A phenylalanine on a β-strand, flanked by a valine and a glutamate, marked the site on this PemK/MazF family toxin from a type II toxin-antitoxin system of the Terrabacteria group. The binder was an antibody Fv, its heavy (HC) and light (LC) chains each numbered sequentially. All structures were modelled, and binding effects were predicted from those interfaces rather than measured.

Target: MLKGAVNEVWYANYPYEEDKTRTSERPSVIVFEVDDEEVIAIKLTRHEVRAYDKFDVELIEWQSAGLPSKSTARVSKFEYLKRSQLLNKKGNLHPTDEERIAESLMRYMESRD

Starting design: VH: QVQLVQSGAEVKKPGSSVKVSCKASGGTFGNDSIHWVRQAPGQGLEWMGIIFLGERRTYYNQRFKGRVTITADESTSTAYMELSSLRSEDTAVYYCARIRDFFSPPYDTDVWGQGTLVTVSS VL: DIVMTQTPLSLSVTPGQPASISCRSSQSLVNYFTGKVLHWYLQKPGQSPQLLIYEASKRASGVPDRFSGSGSGTDFTLKISRVEAEDVGVYYCMQSRLLPATFGQGTKLEIK

Here is the predicted structure of the unmutated complex.
Amino acid sequence: MLKGAVNEVWYANYPYEEDKTRTSERPSVIVFEVDDEEVIAIKLTRHEVRAYDKFDVELIEWQSAGLPSKSTARVSKFEYLKRSQLLNKKGNLHPTDEERIAESLMRYMESRD
Amino acid sequence: QVQLVQSGAEVKKPGSSVKVSCKASGGTFGNDSIHWVRQAPGQGLEWMGIIFLGERRTYYNQRFKGRVTITADESTSTAYMELSSLRSEDTAVYYCARIRDFFSPPYDTDVWGQGTLVTVSS
Amino acid sequence: DIVMTQTPLSLSVTPGQPASISCRSSQSLVNYFTGKVLHWYLQKPGQSPQLLIYEASKRASGVPDRFSGSGSGTDFTLKISRVEAEDVGVYYCMQSRLLPATFGQGTKLEIK
């Protein structure tokens, strides 16, 4: 079974933009499986939503998803990840947050047209 | 209305290459994806690969083992598919298409090119 | 690769009668963020494929309401409530969950 099924919350290694030899572990939710090597994920952050980013989603049920603290999904900042970058599965997104993120993702994808 | 118009039929010898073009008109080219699908005579549809234009990413069906290269030229709104080391089994109609994927908005229809017959014979 | 299996592979129908085509996938085609990733195509003789049903059950633009789709998970069905002469062709299901995208083998529909 491949790591990183849709709806799963994982900690993953993200290389820094300015120095690819350094990485940070960030929680992410898997929203699409591209192929057997890659997924698309949305980063989760402890920082609060700012009003000017219409696509940020504050998780209501972050604890049931296995996260240690209140978290915000940065929907407009989705990333391609190799499945080998996935470290630890923390849980699954709660249906309430799944619906809210799905709605935001649909709006974001439509806005790119 | 978006339309996809492909280059004309080709007859090729084994071992050569073919490059099929797919010109988009009547819509936005750089915000979507172009798939390539082929159909051998009397056979079903076989997905070959995709270019995500906005993401500048390509993905290929591994069945072709690197013989396929998909590119695009945004200035001419044209996508290309090149298949190398041609074999007789590559005789097929080759289609380009805008079909549903993660980056496609929920379109209520697809757009397919008219198809390009490539015949590989000695 | 996700394998798509259609049944039947051939179907001969009297005009005005219903038709049903089944499609099974080797893996679940559920995606909570993109909807169902199963689509149906019709290829009429001599033509390019055309989208008939998207996301398992939604009719594409211009498709008559005699066509309907249903199913979830790994089992999907296309139904034609009353077959007409213009429905002749080959029907394909296609999954868009995971690259490479894959098609069923096709179901050829003929008029008796």
């Amino acid at each position: 079974m491949l790591k990183g099924a849709v709806n799963e919350v994982w900690y993953a290694n993200y290389p820094y933009e300015e120095d690819k030899t350094r990485t940070s572990e960030r929680p992410s939710v898997i929203v699409f499986e591209v192929d057997d090597e890659e997924v698309i994920a949305i980063k989760l952050t402890r920082h609060e939503v700012r009003a000017y980013d219409k696509f940020d989603v504050e998780l209501i049920e972050w604890q049931s998803a296995g996260l240690p603290s209140k978290s915000t999904a940065r929907v407009s900042k989705f990333e391609y990840l190799k499945r080998s970058q996935l470290l630890n599965k923390k849980g699954n997104l709660h249906p309430t947050d799944e619906e809210r993120i799905a709605e935001s993702l649909m709006r974001y994808m439509e806005s790119r047209d | 209305q978006v339309q996809l118009v492909q280059s004309g039929a080709e007859v090729k010898k084994p071992g050569s290459s073919v490059k099929v073009s797919c010109k988009a008109s009547g819509g936005t080219f750089g915000n979507d994806s172009i798939h390539w699908v082929r159909q051998a005579p009397g056979q079903g549809l076989e997905w070959m690969g995709i270019i995500f234009l906005g993401e500048r990413r390509t993905y290929y069906n591994q069945r072709f083992k690197g013989r396929v290269t998909i590119t695009a030229d945004e200035s001419t709104s044209t996508a290309y598919m090149e298949l190398s080391s041609l074999r007789s089994e590559d005789t097929a109609v080759y289609y380009c298409a805008r079909i549903r994927d993660f980056f496609s908005p929920p379109y209520d229809t697809d757009v397919w090119g008219q198809g390009t017959l490539v015949t590989v014979s000695s | 690769d996700i394998v798509m299996t259609q049944t039947p592979l051939s179907l001969s129908v009297t005009p005005g009668q219903p038709a049903s085509i089944s499609c099974r996938s080797s893996q679940s085609l559920v995606n909570y963020f993109t909807g169902k990733v199963l689509h149906w195509y019709l290829q009429k003789p001599g033509q390019s494929p055309q989208l008939l049903i998207y996301e398992a059950s939604k009719r594409a633009s211009g498709v008559p309401d005699r066509f309907s789709g249903s199913g979830s998970g790994t089992d999907f069905t296309l139904k034609i409530s009353r077959v007409e002469a213009e429905d002749v062709g080959v029907y394909y299901c296609m999954q868009s969950r995971l690259l490479p995208a894959t098609f069923g083998q096709g179901t050829k529909l003929e008029i008796k």

Binder residues carry HC or LC below, and unprefixed residues belong to the target. The starting design served as the first lead.

The first candidate combined LC F33→L in CDR-L1 with LC R97→K in CDR-L3. The phenylalanine had rested among V6, V31, E98, I101, A102 and L105, and the arginine had formed a salt bridge with E33. The variant's predicted affinity stayed about level with the current lead, which was retained. Leucine kept most of the packing and added a backbone hydrogen bond to E98, perhaps offsetting the bridge that lysine failed to make.

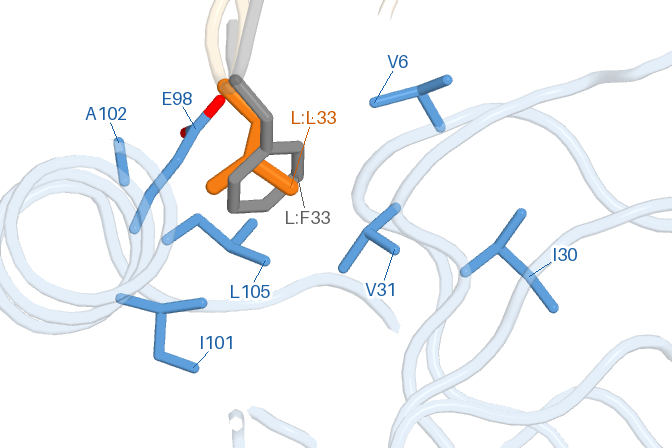
LC F33→L is shown near V6, V31, E98 and L105, with the old side chain gray, the new one orange and target residues blue. These views use one predicted model apiece and draw its polar contacts as dashes; only those that persist from model to model count as bonds in the text.

HC P105→R replaced a CDR-H3 proline that had lain against D113. According to the prediction, it made the binder better at holding the target, and it was carried forward. Arginine only grazed M109 and E110, so direct contacts explained little. A positive charge may have suited this acidic end of the target.

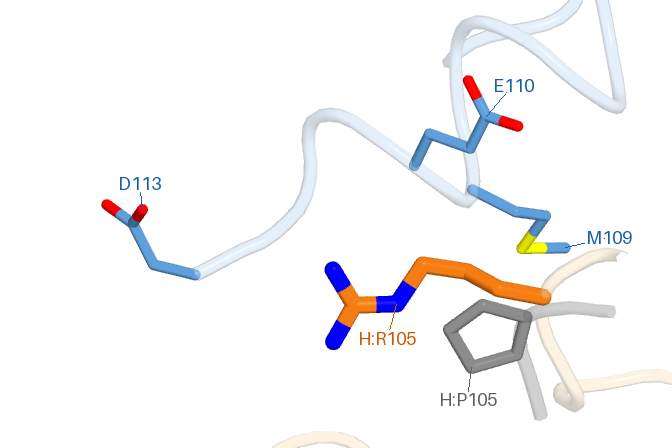
HC P105→R is shown with M109, E110 and D113.

HC Y59→V removed a CDR-H2 tyrosine that had leaned on V34 and hydrogen-bonded to E38. As a result, computed affinity was lost, and tyrosine stayed. Valine scarcely reached V34 and D35, while HC D32 came near the similarly charged D113. The short side chain probably could replace neither the ring's packing nor its hydroxyl.

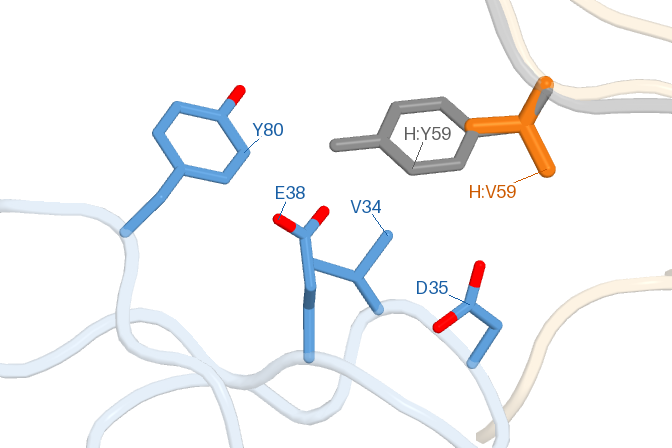
HC Y59→V is shown with V34, D35, E38 and Y80.

LC Y32→H exchanged a CDR-L1 ring that had rested on E98. Compared with the current lead, this candidate showed essentially no change in predicted affinity and was set aside. Histidine met E98 too, apparently doing the same job. A hydrogen bond also appeared between LC N31 and the V31 backbone, without evident benefit.

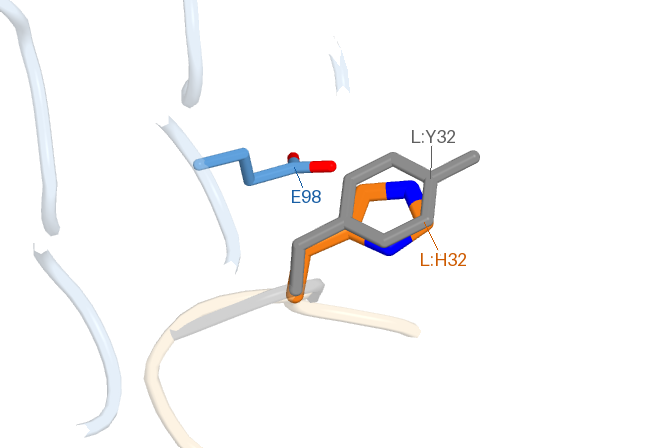
LC Y32→H is shown beside E98.

LC R97→H and LC L98→R altered the arginine bridged to E33 and the leucine lying against E33 and D35. The variant's predicted affinity rose above the current lead, and both mutations were kept. Histidine only brushed F32 and E33, while the new arginine paired with D36 despite the nearby positive R83. LC N31 again bonded to the V31 backbone. Moving the charge along this acidic stretch may have helped, but neither mutation was tested alone.

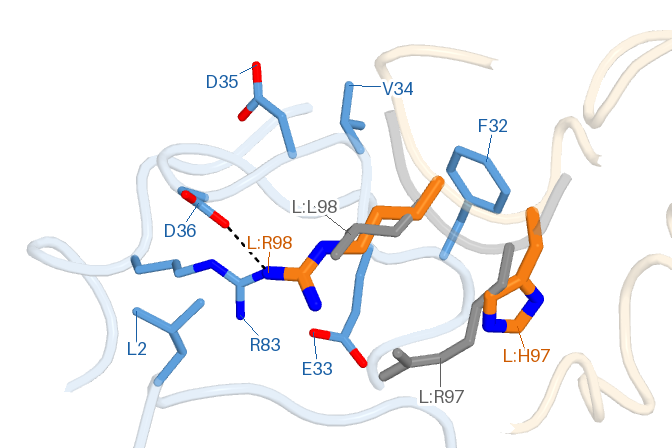
LC R97→H and LC L98→R are shown with F32, E33, D35, D36 and R83.

LC Y32→K came with LC H97→W, at positions that had respectively contacted E98 and skimmed F32 and E33. The prediction left the binder about as good at holding the target, and neither was adopted. Both replacements repeated the earlier contacts. Lysine formed no salt bridge with E98, and tryptophan's bulk apparently found little to cover.

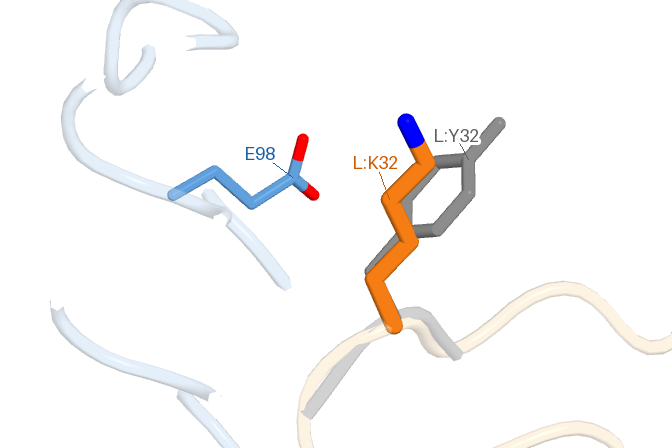
LC Y32→K is shown beside E98.

HC F102→G and LC R98→I removed a CDR-H3 ring seated against V31, F32, I40 and L105, along with the arginine paired with D36. Modelled affinity was lost as a result, and the lead stood. Glycine kept only a faint touch on F32, and isoleucine lay against E33 and D35 with no charge to offer. Lost hydrophobic packing, the broken salt bridge or both could have been responsible.

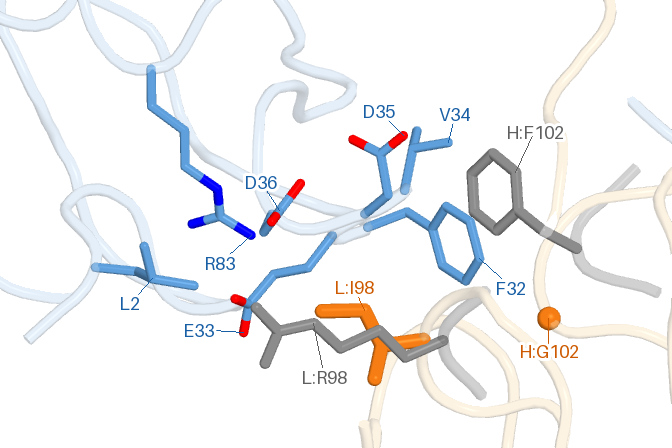
LC R98→I and HC F102→G are shown with F32, E33, D35 and D36.

LC F33→L was next paired with LC T34→L. The ring had contacted V6, V31, L93, E98, I101 and A102, and the threonine had met F32. Against the current lead, the candidate showed a predicted loss of affinity and was dropped. LC L33 held only V31 and A102, LC L34 still met F32, and the bond from LC N31 to V31 disappeared. Since LC L33 had been tolerated earlier, its fit may have depended on its neighbours.

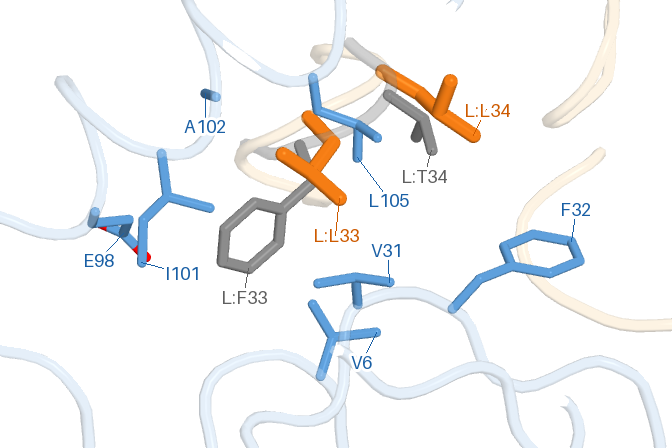
LC F33→L and LC T34→L are shown with V6, V31, F32 and A102.

HC F102→W enlarged the ring that had sat against V31, F32, I40 and L105. The variant's computed affinity remained near the current lead's, so phenylalanine was retained. Tryptophan kept F32 and I40 but traded V31 and L105 for M109, seemingly an even exchange of nonpolar surface.

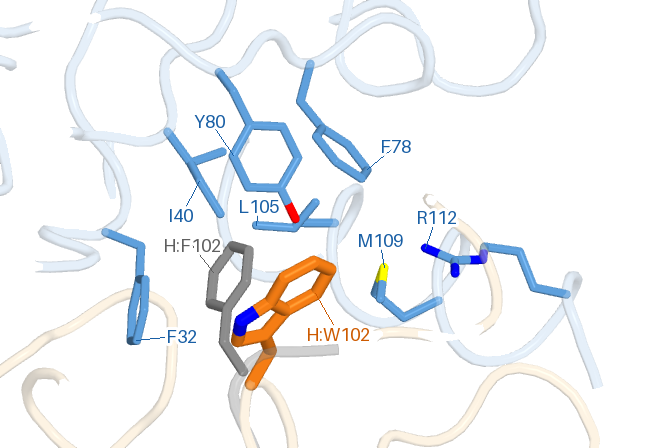
HC F102→W is shown with F32, I40, L105 and M109.

HC F52→W and LC F33→V changed a CDR-H2 ring that had hardly reached Y80 and the CDR-L1 ring nestled between V6, V31 and the helix bearing I101. According to the prediction, the pair made the binder worse at holding the target, and neither was kept. Tryptophan reached V34, and HC E55 bonded to Y80. Valine, however, shifted to A102, L105 and M106, and LC N31 lost its hold on V6 and V31. The loosening around CDR-L1 probably outweighed the additions, though the mutations were not separated.

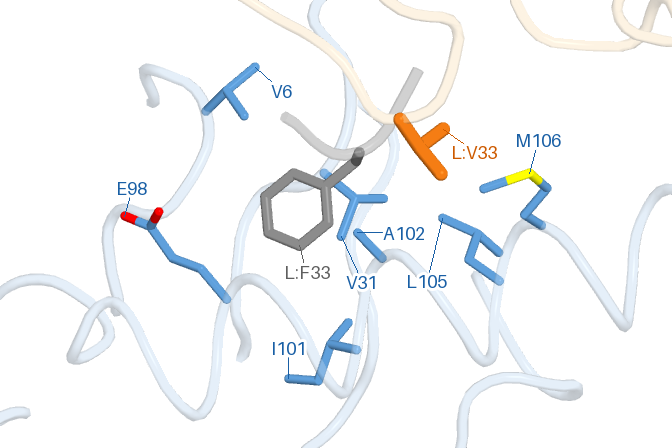
LC F33→V is shown with V6, V31, A102, L105 and M106.

LC Y32→S and LC T34→F replaced the residues resting on E98 and F32, respectively. Together they brought a gain in predicted affinity, and both were carried forward. Serine hydrogen-bonded to E98, and phenylalanine covered V31 and L105. HC F102 left L105 and met F78, while the salt bridges from HC E55 to R112 and LC R98 to D36 were lost. Fuller coverage of the hydrophobic patch, the new hydrogen bond or both may have more than compensated.

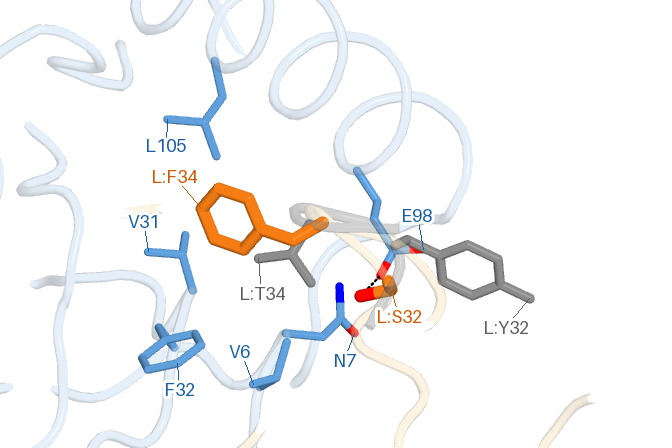
LC Y32→S and LC T34→F are shown with V31, F32, E98 and L105.

LC V37→L lengthened a CDR-L1 residue that had made no consistent target contact. Compared with the current lead, this candidate showed higher predicted affinity and took its place. Leucine just reached F32, and HC Y59 added packing against E38. These small changes did not clearly explain the result, though leucine may have supported the loop.

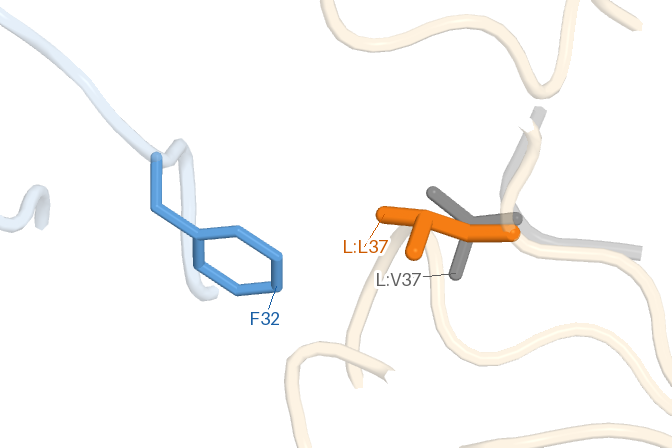
LC V37→L is shown beside F32.

HC R105→N replaced the arginine that had been grazing M109. The variant's predicted affinity stayed about level with the current lead, and arginine remained. Asparagine made no lasting contact, while HC Y107 settled against D113. Positive charge thus seemed dispensable here, suggesting that the earlier gain had owed more to removing proline.

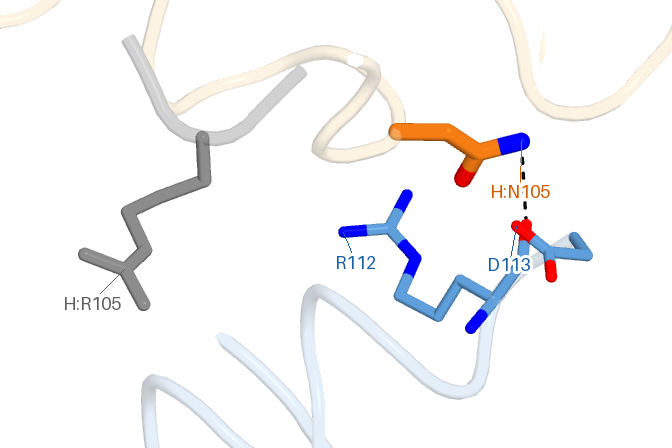
HC R105→N is shown near R112 and D113, with the old binder laid onto the new pose.

LC S32→G removed the side chain that had touched and hydrogen-bonded to E98. Computed affinity was neither clearly gained nor lost, and serine stayed. Glycine only skimmed E98 and A102. The serine bond therefore seemed to contribute little, pointing indirectly to LC F34 in the earlier pair.

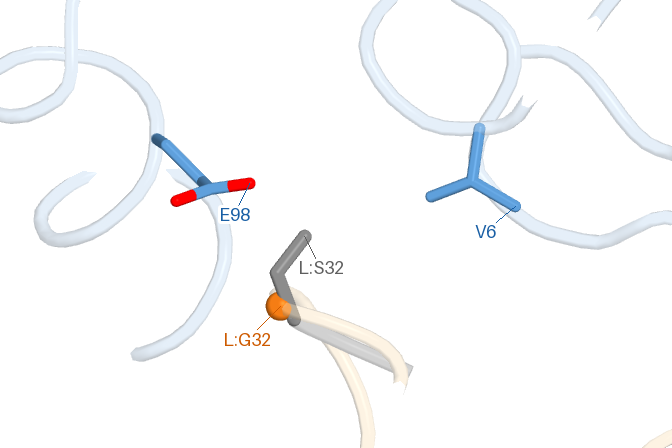
LC S32→G is shown with V6 and E98.

The best design carried HC P105→R with LC Y32→S, T34→F, V37→L, R97→H and L98→R. It was predicted to bind far better than the start, and its interface was modelled with confidence.

Final design: VH: QVQLVQSGAEVKKPGSSVKVSCKASGGTFGNDSIHWVRQAPGQGLEWMGIIFLGERRTYYNQRFKGRVTITADESTSTAYMELSSLRSEDTAVYYCARIRDFFSRPYDTDVWGQGTLVTVSS VL: DIVMTQTPLSLSVTPGQPASISCRSSQSLVNSFFGKLLHWYLQKPGQSPQLLIYEASKRASGVPDRFSGSGSGTDFTLKISRVEAEDVGVYYCMQSHRLPATFGQGTKLEIK

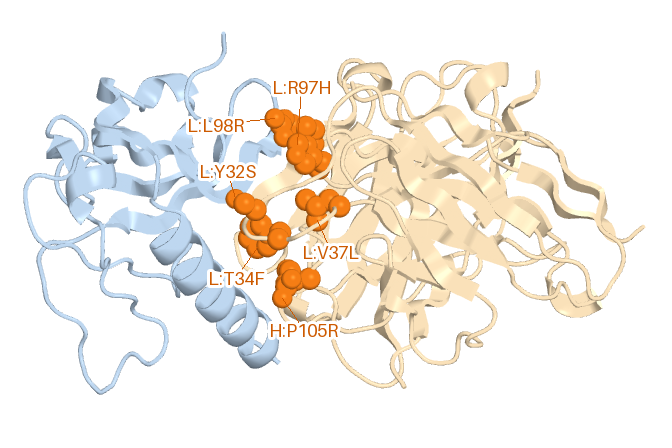
The final complex is shown with the target pale blue, the binder pale orange and side chains that differ from the start as orange spheres.

Overall, the predictions favored aromatic side chains at LC 33 and LC 34, covering the hydrophobic surface around V6, V31, F32 and L105, with leucine nearby at LC 37. HC F103 lay against F32 and I40. HC 102 accepted either phenylalanine or tryptophan, although it was not among the final model's main contacts.

Along the acidic stretch, the favored design offered polar partners: HC Y59 hydrogen-bonded to E38, HC R57 formed a salt bridge with it, and LC R98 ended up paired with E33. LC L99 joined V34 backbone to backbone, and HC E55 and HC R57 rested on Y80. LC 32 and LC 97 tolerated varied side chains, and HC 105 did about as well with asparagine as with arginine. The predictions argued against proline at HC 105 and valine at HC 59. With less certainty, because those mutations came in pairs, they also argued against shrinking LC F33 to valine, placing leucines at both LC 33 and LC 34, or stripping the HC F102 ring together with the LC R98 charge.